The binder, an antibody Fv, covered a largely hydrophobic surface on a bacterial DNA-binding protein, where aromatic and aliphatic side chains from helices and adjoining loops lay among a few charged residues. All structures and effects on binding described here were computed by a predictive model, and none was measured in a laboratory.

Target sequence: METLALTPKDVIERYPALTRSEGTLANWRNRKIGPRYFRIGRRVVYRPSDIENFLFHAPVMTSDSLED

Starting design: VH: EVQLVQSGAEVKKPGSSVKVSCKASGGTFSNHVYNWVRQAPGQGLEWMGGIFRLLGIINYAQKFQGRVTITADESTSTAYMELSSLRSEDTAVYFCARLYGPSFTISGIWGQGTMVTVSS VL: QSVLTQPPSASGTPGLRVTISCSGSSSNSGRTPVNWYQHLPGTAPKLLIHSNSKRLSGVPDRFSGSKSGTSASLAISGLQSEDEADYYCAALELRSLSNVFGGGTKLTVL

Structure prediction before any mutation:
Amino acid sequence: METLALTPKDVIERYPALTRSEGTLANWRNRKIGPRYFRIGRRVVYRPSDIENFLFHAPVMTSDSLED
Amino acid sequence: EVQLVQSGAEVKKPGSSVKVSCKASGGTFSNHVYNWVRQAPGQGLEWMGGIFRLLGIINYAQKFQGRVTITADESTSTAYMELSSLRSEDTAVYFCARLYGPSFTISGIWGQGTMVTVSS
Amino acid sequence: QSVLTQPPSASGTPGLRVTISCSGSSSNSGRTPVNWYQHLPGTAPKLLIHSNSKRLSGVPDRFSGSKSGTSASLAISGLQSEDEADYYCAALELRSLSNVFGGGTKLTVL
Repeated sequence: METLALTPKDVIERYPALTRSEGTLANWRNRKIGPRYFRIGRRVVYRPSDIENFLFHAPVMTSDSLED
Repeated sequence: EVQLVQSGAEVKKPGSSVKVSCKASGGTFSNHVYNWVRQAPGQGLEWMGGIFRLLGIINYAQKFQGRVTITADESTSTAYMELSSLRSEDTAVYFCARLYGPSFTISGIWGQGTMVTVSS
Repeated sequence: QSVLTQPPSASGTPGLRVTISCSGSSSNSGRTPVNWYQHLPGTAPKLLIHSNSKRLSGVPDRFSGSKSGTSASLAISGLQSEDEADYYCAALELRSLSNVFGGGTKLTVL
């Protein structure tokens, strides 16, 4: 259950090499870059799967597609 | 087509520094991680660090922490790796590399390599 | 001491099959995609397999990759003399965002 939703504090504790700062996560959200997130009421949450997908997103060069 | 073109070979004395460049052409620059990998003679591939300019993230392998500086200049689409306090064991071919899309994993686009020789 | 463990050498006979193993841990090869590179010294490494088992376009279908748990494998069937090269597995260490390479396997074709 806990692994389904992470607060910004949880993110910096679990993925410190991504960033150690909740302020940096907020800056990325304001700039519309970085890991996907959701709002539940006033709270910001991240899914671990979305963080990890952001970190090692599968290349567009899969066997059925090629990019320049 | 994205290509990574690196600066030319260098011969350096122990104790000096070297700065290798890696110019990206044919694609977007800032939304990619640029990695630096070296291979010393008779040794395997060794990751040194990487930079994701868009997010302001720079990671270094622990072995090189304190001696390596990785930077990027978006205006020239060029990543740089500077290694200081050079020793003979730093003699190696240095490669830059990135993924076809945004990712922290090393992938299929590599520069041609830059030979750095450290000798007295 | 490599985070990803590969045999230092392997050999095979033309036309037959060889496999190269790569053993990691739950914090790297167990949770992140494993890539495989072919490397001829004096040239840039060439990506063969990404995402554990996906062949890059232009790579012969006699190259295949697989992963089970923390262990990955590169298989080369129909072995040819030009397959003689060094082969590296690579993965991401999640907590540090460090890329890690295996120690490399020197493949000899007899």

Residues are numbered sequentially along each chain, not by an antibody scheme. At the start, heavy L54, L55 and I57 in CDR-H2 together covered target L18, W28, I33 and F54. Heavy F104 in CDR-H3 made a backbone-to-backbone hydrogen bond with target L55. The light chain gathered around target F56, with light L97 reaching target A17, L18 and L55, and light R31 forming a salt bridge with target E52.

The first mutant combined L to N at heavy position 99 with L to P at light position 56, and per the model it probably enhanced recognition of the target. Heavy L99 had rested against target P59, which the asparagine only grazed, and the light proline gave up the leucine's contact with target M61. These losses did not explain the gain. Both replacements entered the running best.

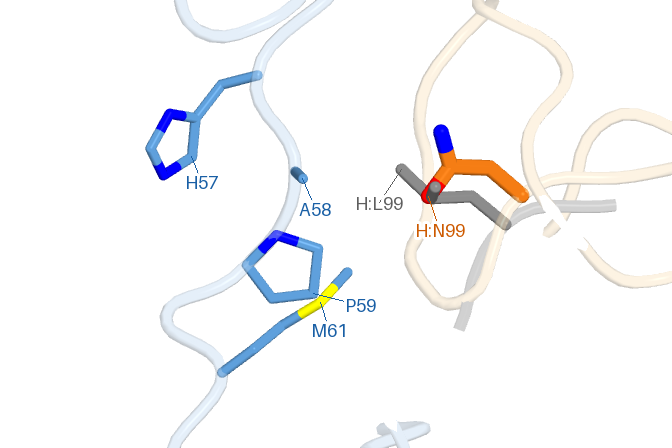
L to N at heavy position 99 is shown near target H57, A58, P59 and M61, with the old side chain gray, the new one orange and target residues blue. In every panel, a dashed line is a polar contact in that particular model; the description keeps to bonds found in a majority of the models.

For I to F at heavy position 57, Y to W at heavy 100, L to E at light 94 and L to F at light 97, the predicted call was far worse. The original residues had touched target L18 and W28 (heavy 57), M61 (heavy 100), F56 (light 94), and A17, L18 and L55 (light 97). The mutant could not be placed reliably and was dropped. Crowding by the new rings around target L18 was one possible cause.

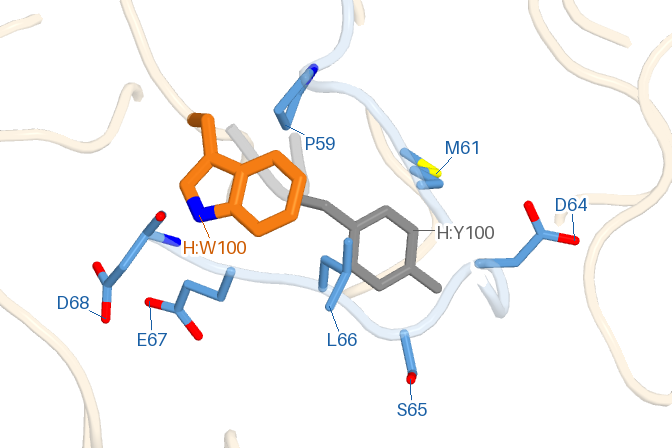
Y to W at heavy position 100 is laid onto the earlier pose, beside target P59, M61 and D64 through D68.

The mutant with S to N at light position 57 was predicted to bind about as well as the running best. Neither polar side chain in this CDR-L2 position engaged the target consistently, and the serine stayed.

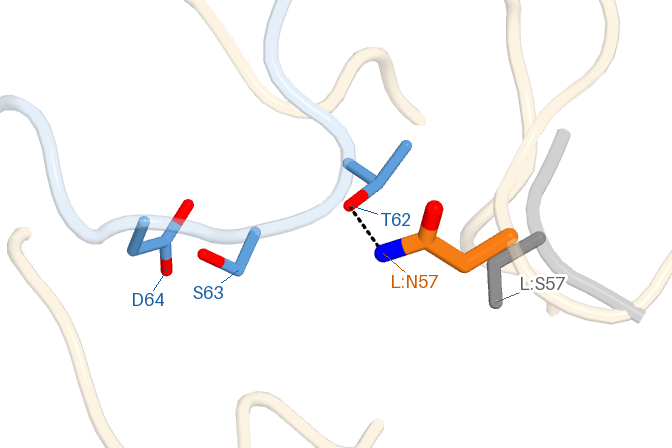
S to N at light position 57 is shown with target T62, S63 and D64.

Together, P to A at heavy position 102 and P to F at light position 33 were expected to weaken the complex. Heavy P102 had brushed target F54, while light P33 had sat against target F56. The new binding geometry was uncertain, but removing prolines may have loosened the loops, or the phenylalanine may have been too large for its site. Neither replacement was kept.

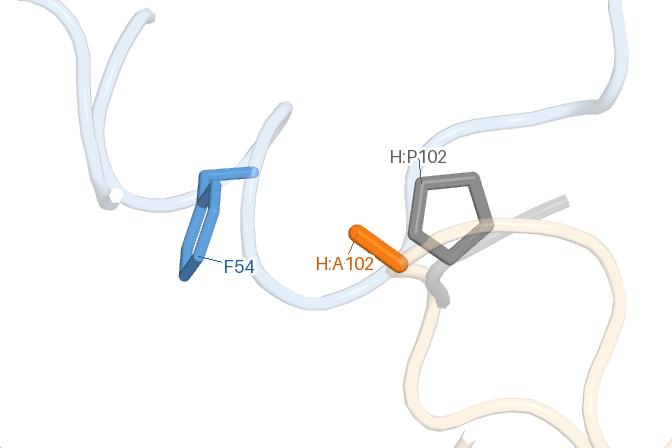
P to A at heavy position 102 is shown beside target F54.

With Y to H at heavy position 100 and T to N at light position 32, the binder was predicted to rank below the running best. The tyrosine had contacted target M61 and the threonine target F56. More polar residues may have suited these nonpolar partners less well, although no dependable model of the complex emerged to support this. The pair was discarded.

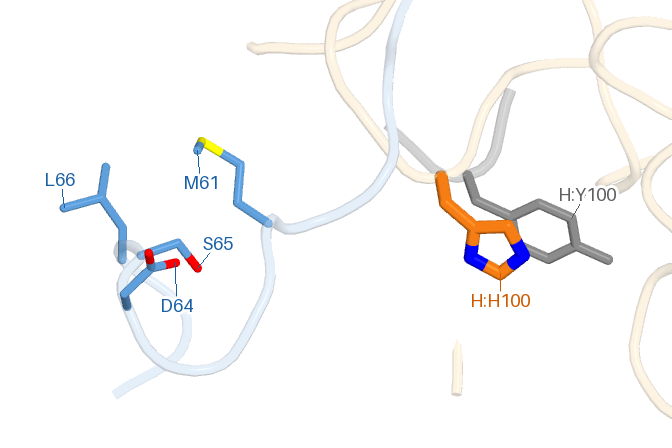
Y to H at heavy position 100 is shown with target M61, D64, S65 and L66.

In the heavy chain, I to V at position 57, Y to E at 100, P to M at 102 and I to G at 106 rendered the modelled binder stickier toward the target. The valine still met target L18 and W28, whereas the glutamate lost the tyrosine's contact with target M61 and only skimmed P59. Heavy 102 stayed marginally in touch with target F54, and heavy 106 had no lasting contact in either form. The binder shifted, so that heavy L55 gained a backbone hydrogen bond to target W28 and heavy S103 eased away from target F56. That reseating may have underlain the gain, and all four replacements were carried forward.

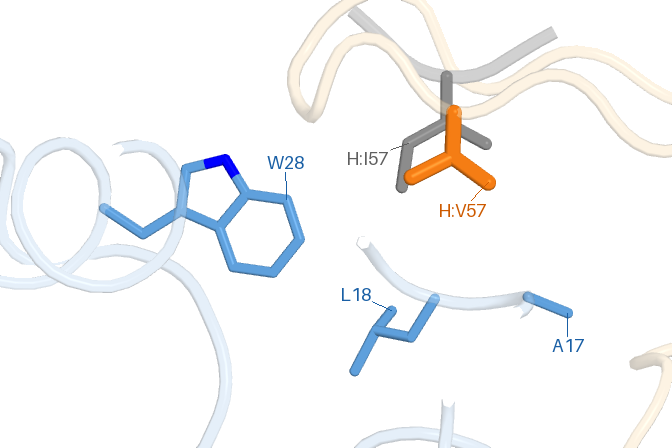
I to V at heavy position 57 is shown with target A17, L18 and W28.

According to the model, T to S at light position 32 with R to Y at light position 95 probably improved recognition. The serine preserved the contact with target F56. Light R95 had hydrogen-bonded to the backbone of target E13 and R14 and leaned on P16, whereas the tyrosine lay against target Y15. Light L94 lost its contact with target F56, and light R31 no longer sat close to the like-charged target R14. Aromatic packing and reduced repulsion were plausible contributors, and both replacements were retained.

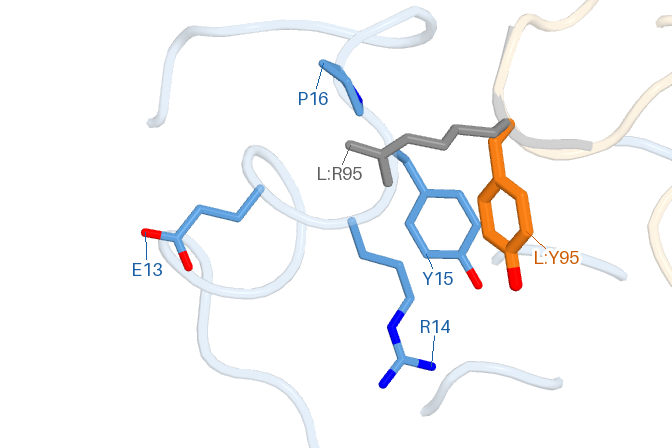
R to Y at light position 95 is shown with target E13, R14, Y15 and P16.

For S to N at light position 53, the computed call was essentially no difference. Neither residue held on to the target, although light L94 exchanged target Y15 for F56. The running best was unchanged.

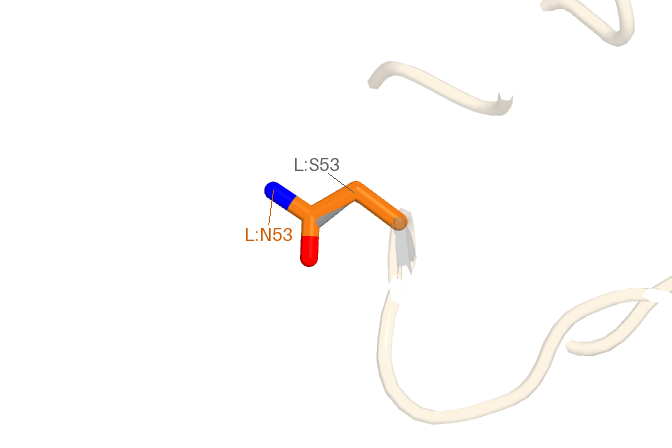
S to N at light position 53 is shown with the old binder laid onto the new pose and no target residue close enough to draw.

The mutant carrying L to I at heavy position 55, G to N at heavy 101, F to Y at heavy 104 and S to V at light 51 was predicted to bind worse. The isoleucine still reached target W28, I33 and F54, with a backbone hydrogen bond to W28, and the tyrosine kept both the packing and the backbone bond with target L55. Heavy 101 acquired a faint contact with target H57, while light 51 remained disengaged. The contacts offered no clear reason for the decline, and the set was rejected.

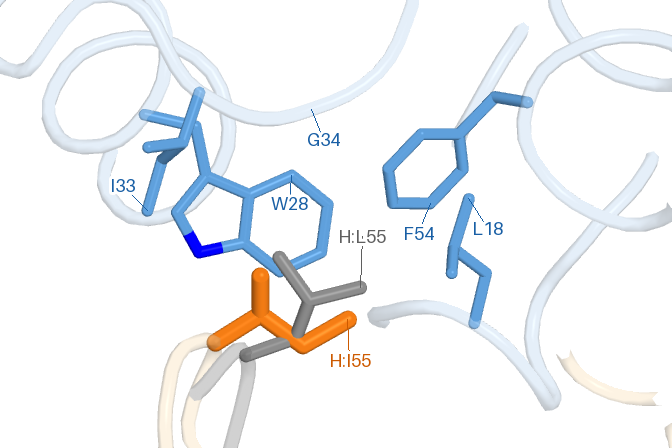
L to I at heavy position 55 is shown with target L18, W28, I33, G34 and F54.

S to I at light position 32 was expected to leave the strength of the complex about the same. Isoleucine met target F56 just as serine and threonine had, suggesting some tolerance here. Light L94 and Y95 left target Y15 for F56 and P16 respectively, and heavy F104 picked up target L18. The serine was kept.

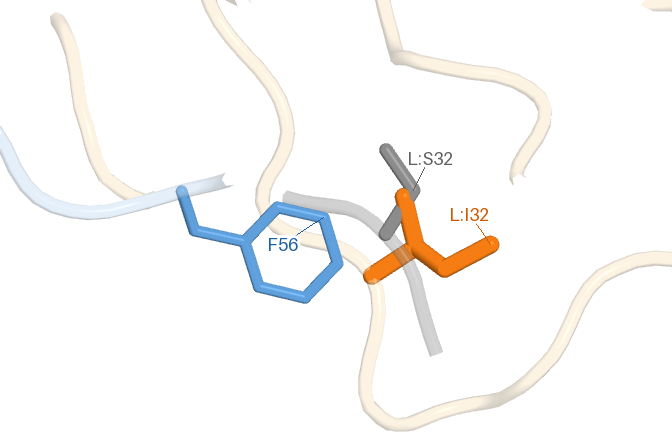
S to I at light position 32 is shown beside target F56.

With G to T at heavy position 101, S to N at heavy 103, L to H at light 94 and L to Y at light 97, predicted binding fell far below that of the running best. The heavy residues had made little contact, but light L94 had lain against target Y15 and E52, and light L97 against target A17, L18 and L55. The model found no convincing arrangement, and the mutant was dropped. An aromatic residue at light 97 had again accompanied a large loss, hinting at limited room, though it was never tested alone.

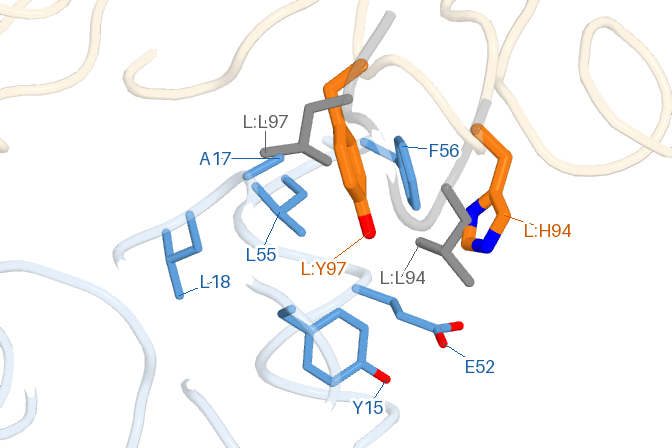
L to Y at light position 97 and L to H at light position 94 are shown with target Y15, A17, L18, E52, L55 and F56.

V to R at heavy position 33 made the binder hold the target more tightly in the prediction. Neither residue at this CDR-H1 site made a stable target contact, so the effect was presumably indirect. Heavy V57 regained a contact with target L18 that had lapsed, but light R31 also returned to the vicinity of target R14, leaving the cause unclear. The arginine joined the running best.

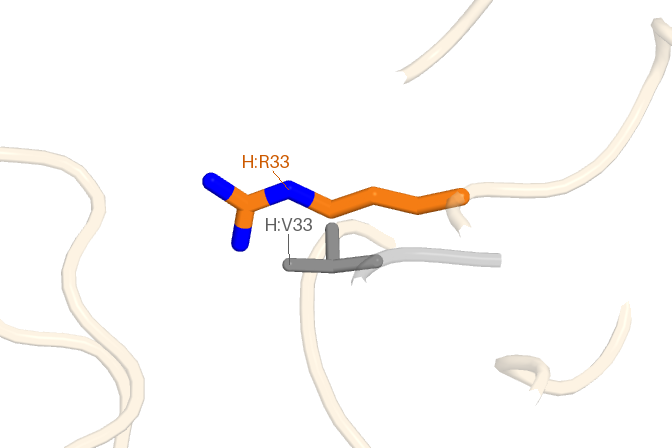
V to R at heavy position 33 is shown with no target residue near enough to draw.

Per the model, S to N at light position 51 with L to M at light position 97 probably impaired recognition. Light 51 still lacked a steady partner, and the methionine touched target A17, L18 and L55 as the leucine had, but the binder moved on the target. The longer, more flexible side chain may have fitted that patch less snugly. Neither replacement was adopted.

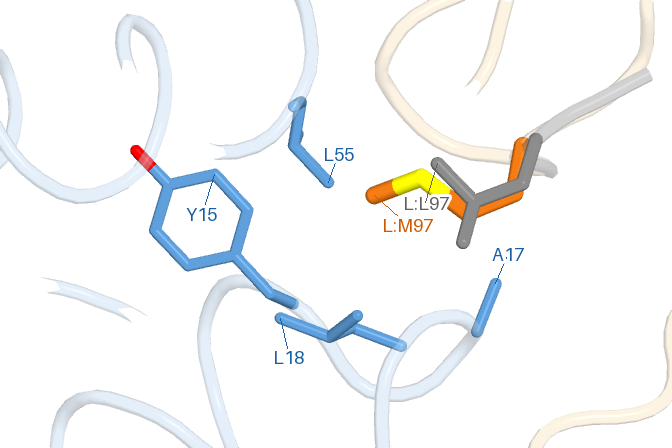
L to M at light position 97 is shown with target Y15, A17, L18 and L55.

For S to P at heavy position 103, the model's call was far worse. The serine had only glanced off target L55, F56 and H57, whereas the proline pressed against target F54. Proline restricts the backbone and removes an amide hydrogen, so it may have distorted CDR-H3 just beside the hydrogen bond between heavy F104 and target L55. The serine remained.

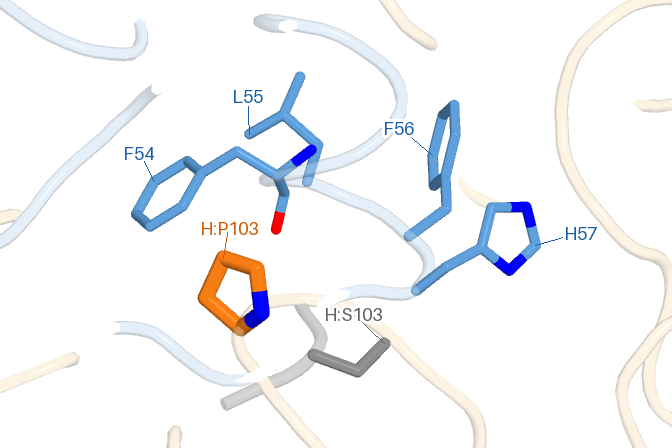
S to P at heavy position 103 is shown with target F54, L55, F56 and H57.

The mutant with L to F at heavy position 55, G to R at heavy 101 and H to R at light 50 was predicted to bind better. The phenylalanine lost the leucine's backbone hydrogen bond to target W28 but offered a broader, aromatic surface to the same target W28, I33 and F54. Heavy G101 had scarcely reached target P59, whereas the arginine lay against target D68 and formed a salt bridge with it. Light 50, in the framework, had no persistent contact before or after. The ring and the charge pair were both plausible sources of the gain, and all three replacements were kept.

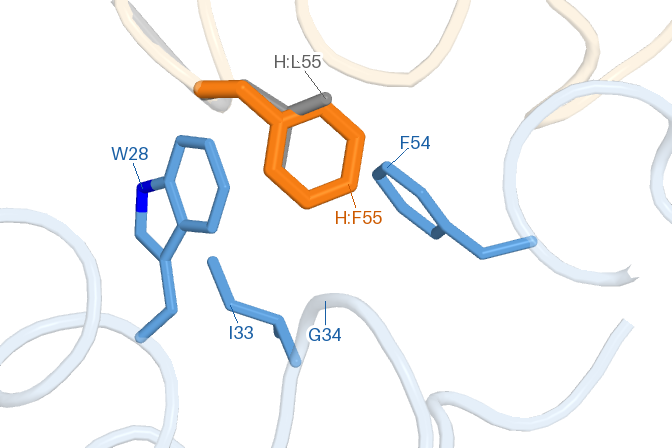
L to F at heavy position 55 is shown with target W28, I33, G34 and F54.

F to V at heavy position 55 with P to E at light position 33 was expected to weaken the complex greatly. The valine recovered the backbone bond and still touched target W28, but no longer reached I33 or F54. The glutamate stayed against target F56 and added a hydrogen bond to target H57, while several neighbouring contacts rearranged. The added bonds apparently could not offset an underfilled hydrophobic patch, a charge beside target F56, or both. The mutant was set aside.

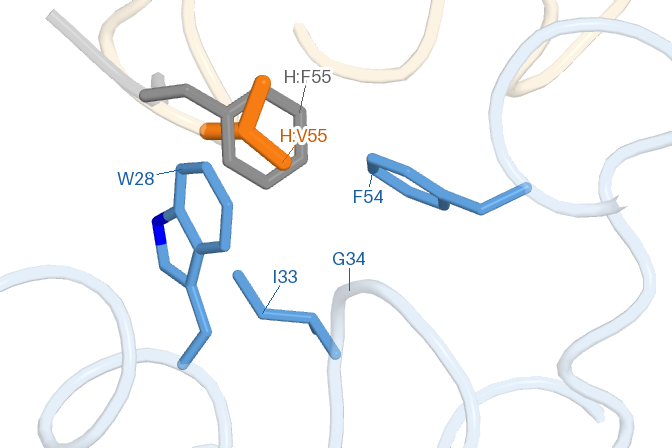
F to V at heavy position 55 is shown with target W28, I33, G34 and F54.

The best design overall was therefore the one that introduced heavy F55, heavy R101 and light R50. It also carried heavy R33, V57, N99, E100, M102 and G106, and light P56, S32 and Y95. It was predicted to bind far better than the start, with a confidently modelled interface.

Final design: VH: EVQLVQSGAEVKKPGSSVKVSCKASGGTFSNHRYNWVRQAPGQGLEWMGGIFRLFGVINYAQKFQGRVTITADESTSTAYMELSSLRSEDTAVYFCARNERMSFTGSGIWGQGTMVTVSS VL: QSVLTQPPSASGTPGLRVTISCSGSSSNSGRSPVNWYQHLPGTAPKLLIRSNSKRPSGVPDRFSGSKSGTSASLAISGLQSEDEADYYCAALELYSLSNVFGGGTKLTVL

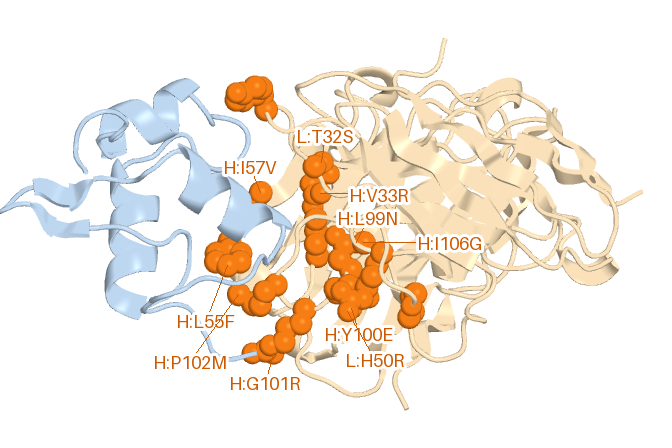
The final complex is shown with the target pale blue, the binder pale orange and the side chains that differ from the start as orange spheres.

Overall, the predictions favored hydrophobic side chains sized to each patch. These were a large residue such as phenylalanine at heavy 55 for target W28, I33 and F54, a compact aliphatic one at heavy 57 for target L18 and W28, and leucine at light 97 for target A17, L18 and L55. Uncharged light S32, P33 and L92 surrounded target F56, and light L94 and Y95 covered target Y15. Polar anchors included hydrogen bonds from the backbones of heavy F104 and L54 to target L55 and R31 respectively, and from heavy N59 to the backbone of target A17. Salt bridges joined light R31 to target E52 and heavy R101 to target D68.

The clearest thing to avoid was proline at heavy 103. On the weaker evidence of combined replacements, the predictions also disfavored aromatic residues or methionine at light 97, phenylalanine at heavy 57, valine or isoleucine at heavy 55, and a bulky or charged substitute for light P33.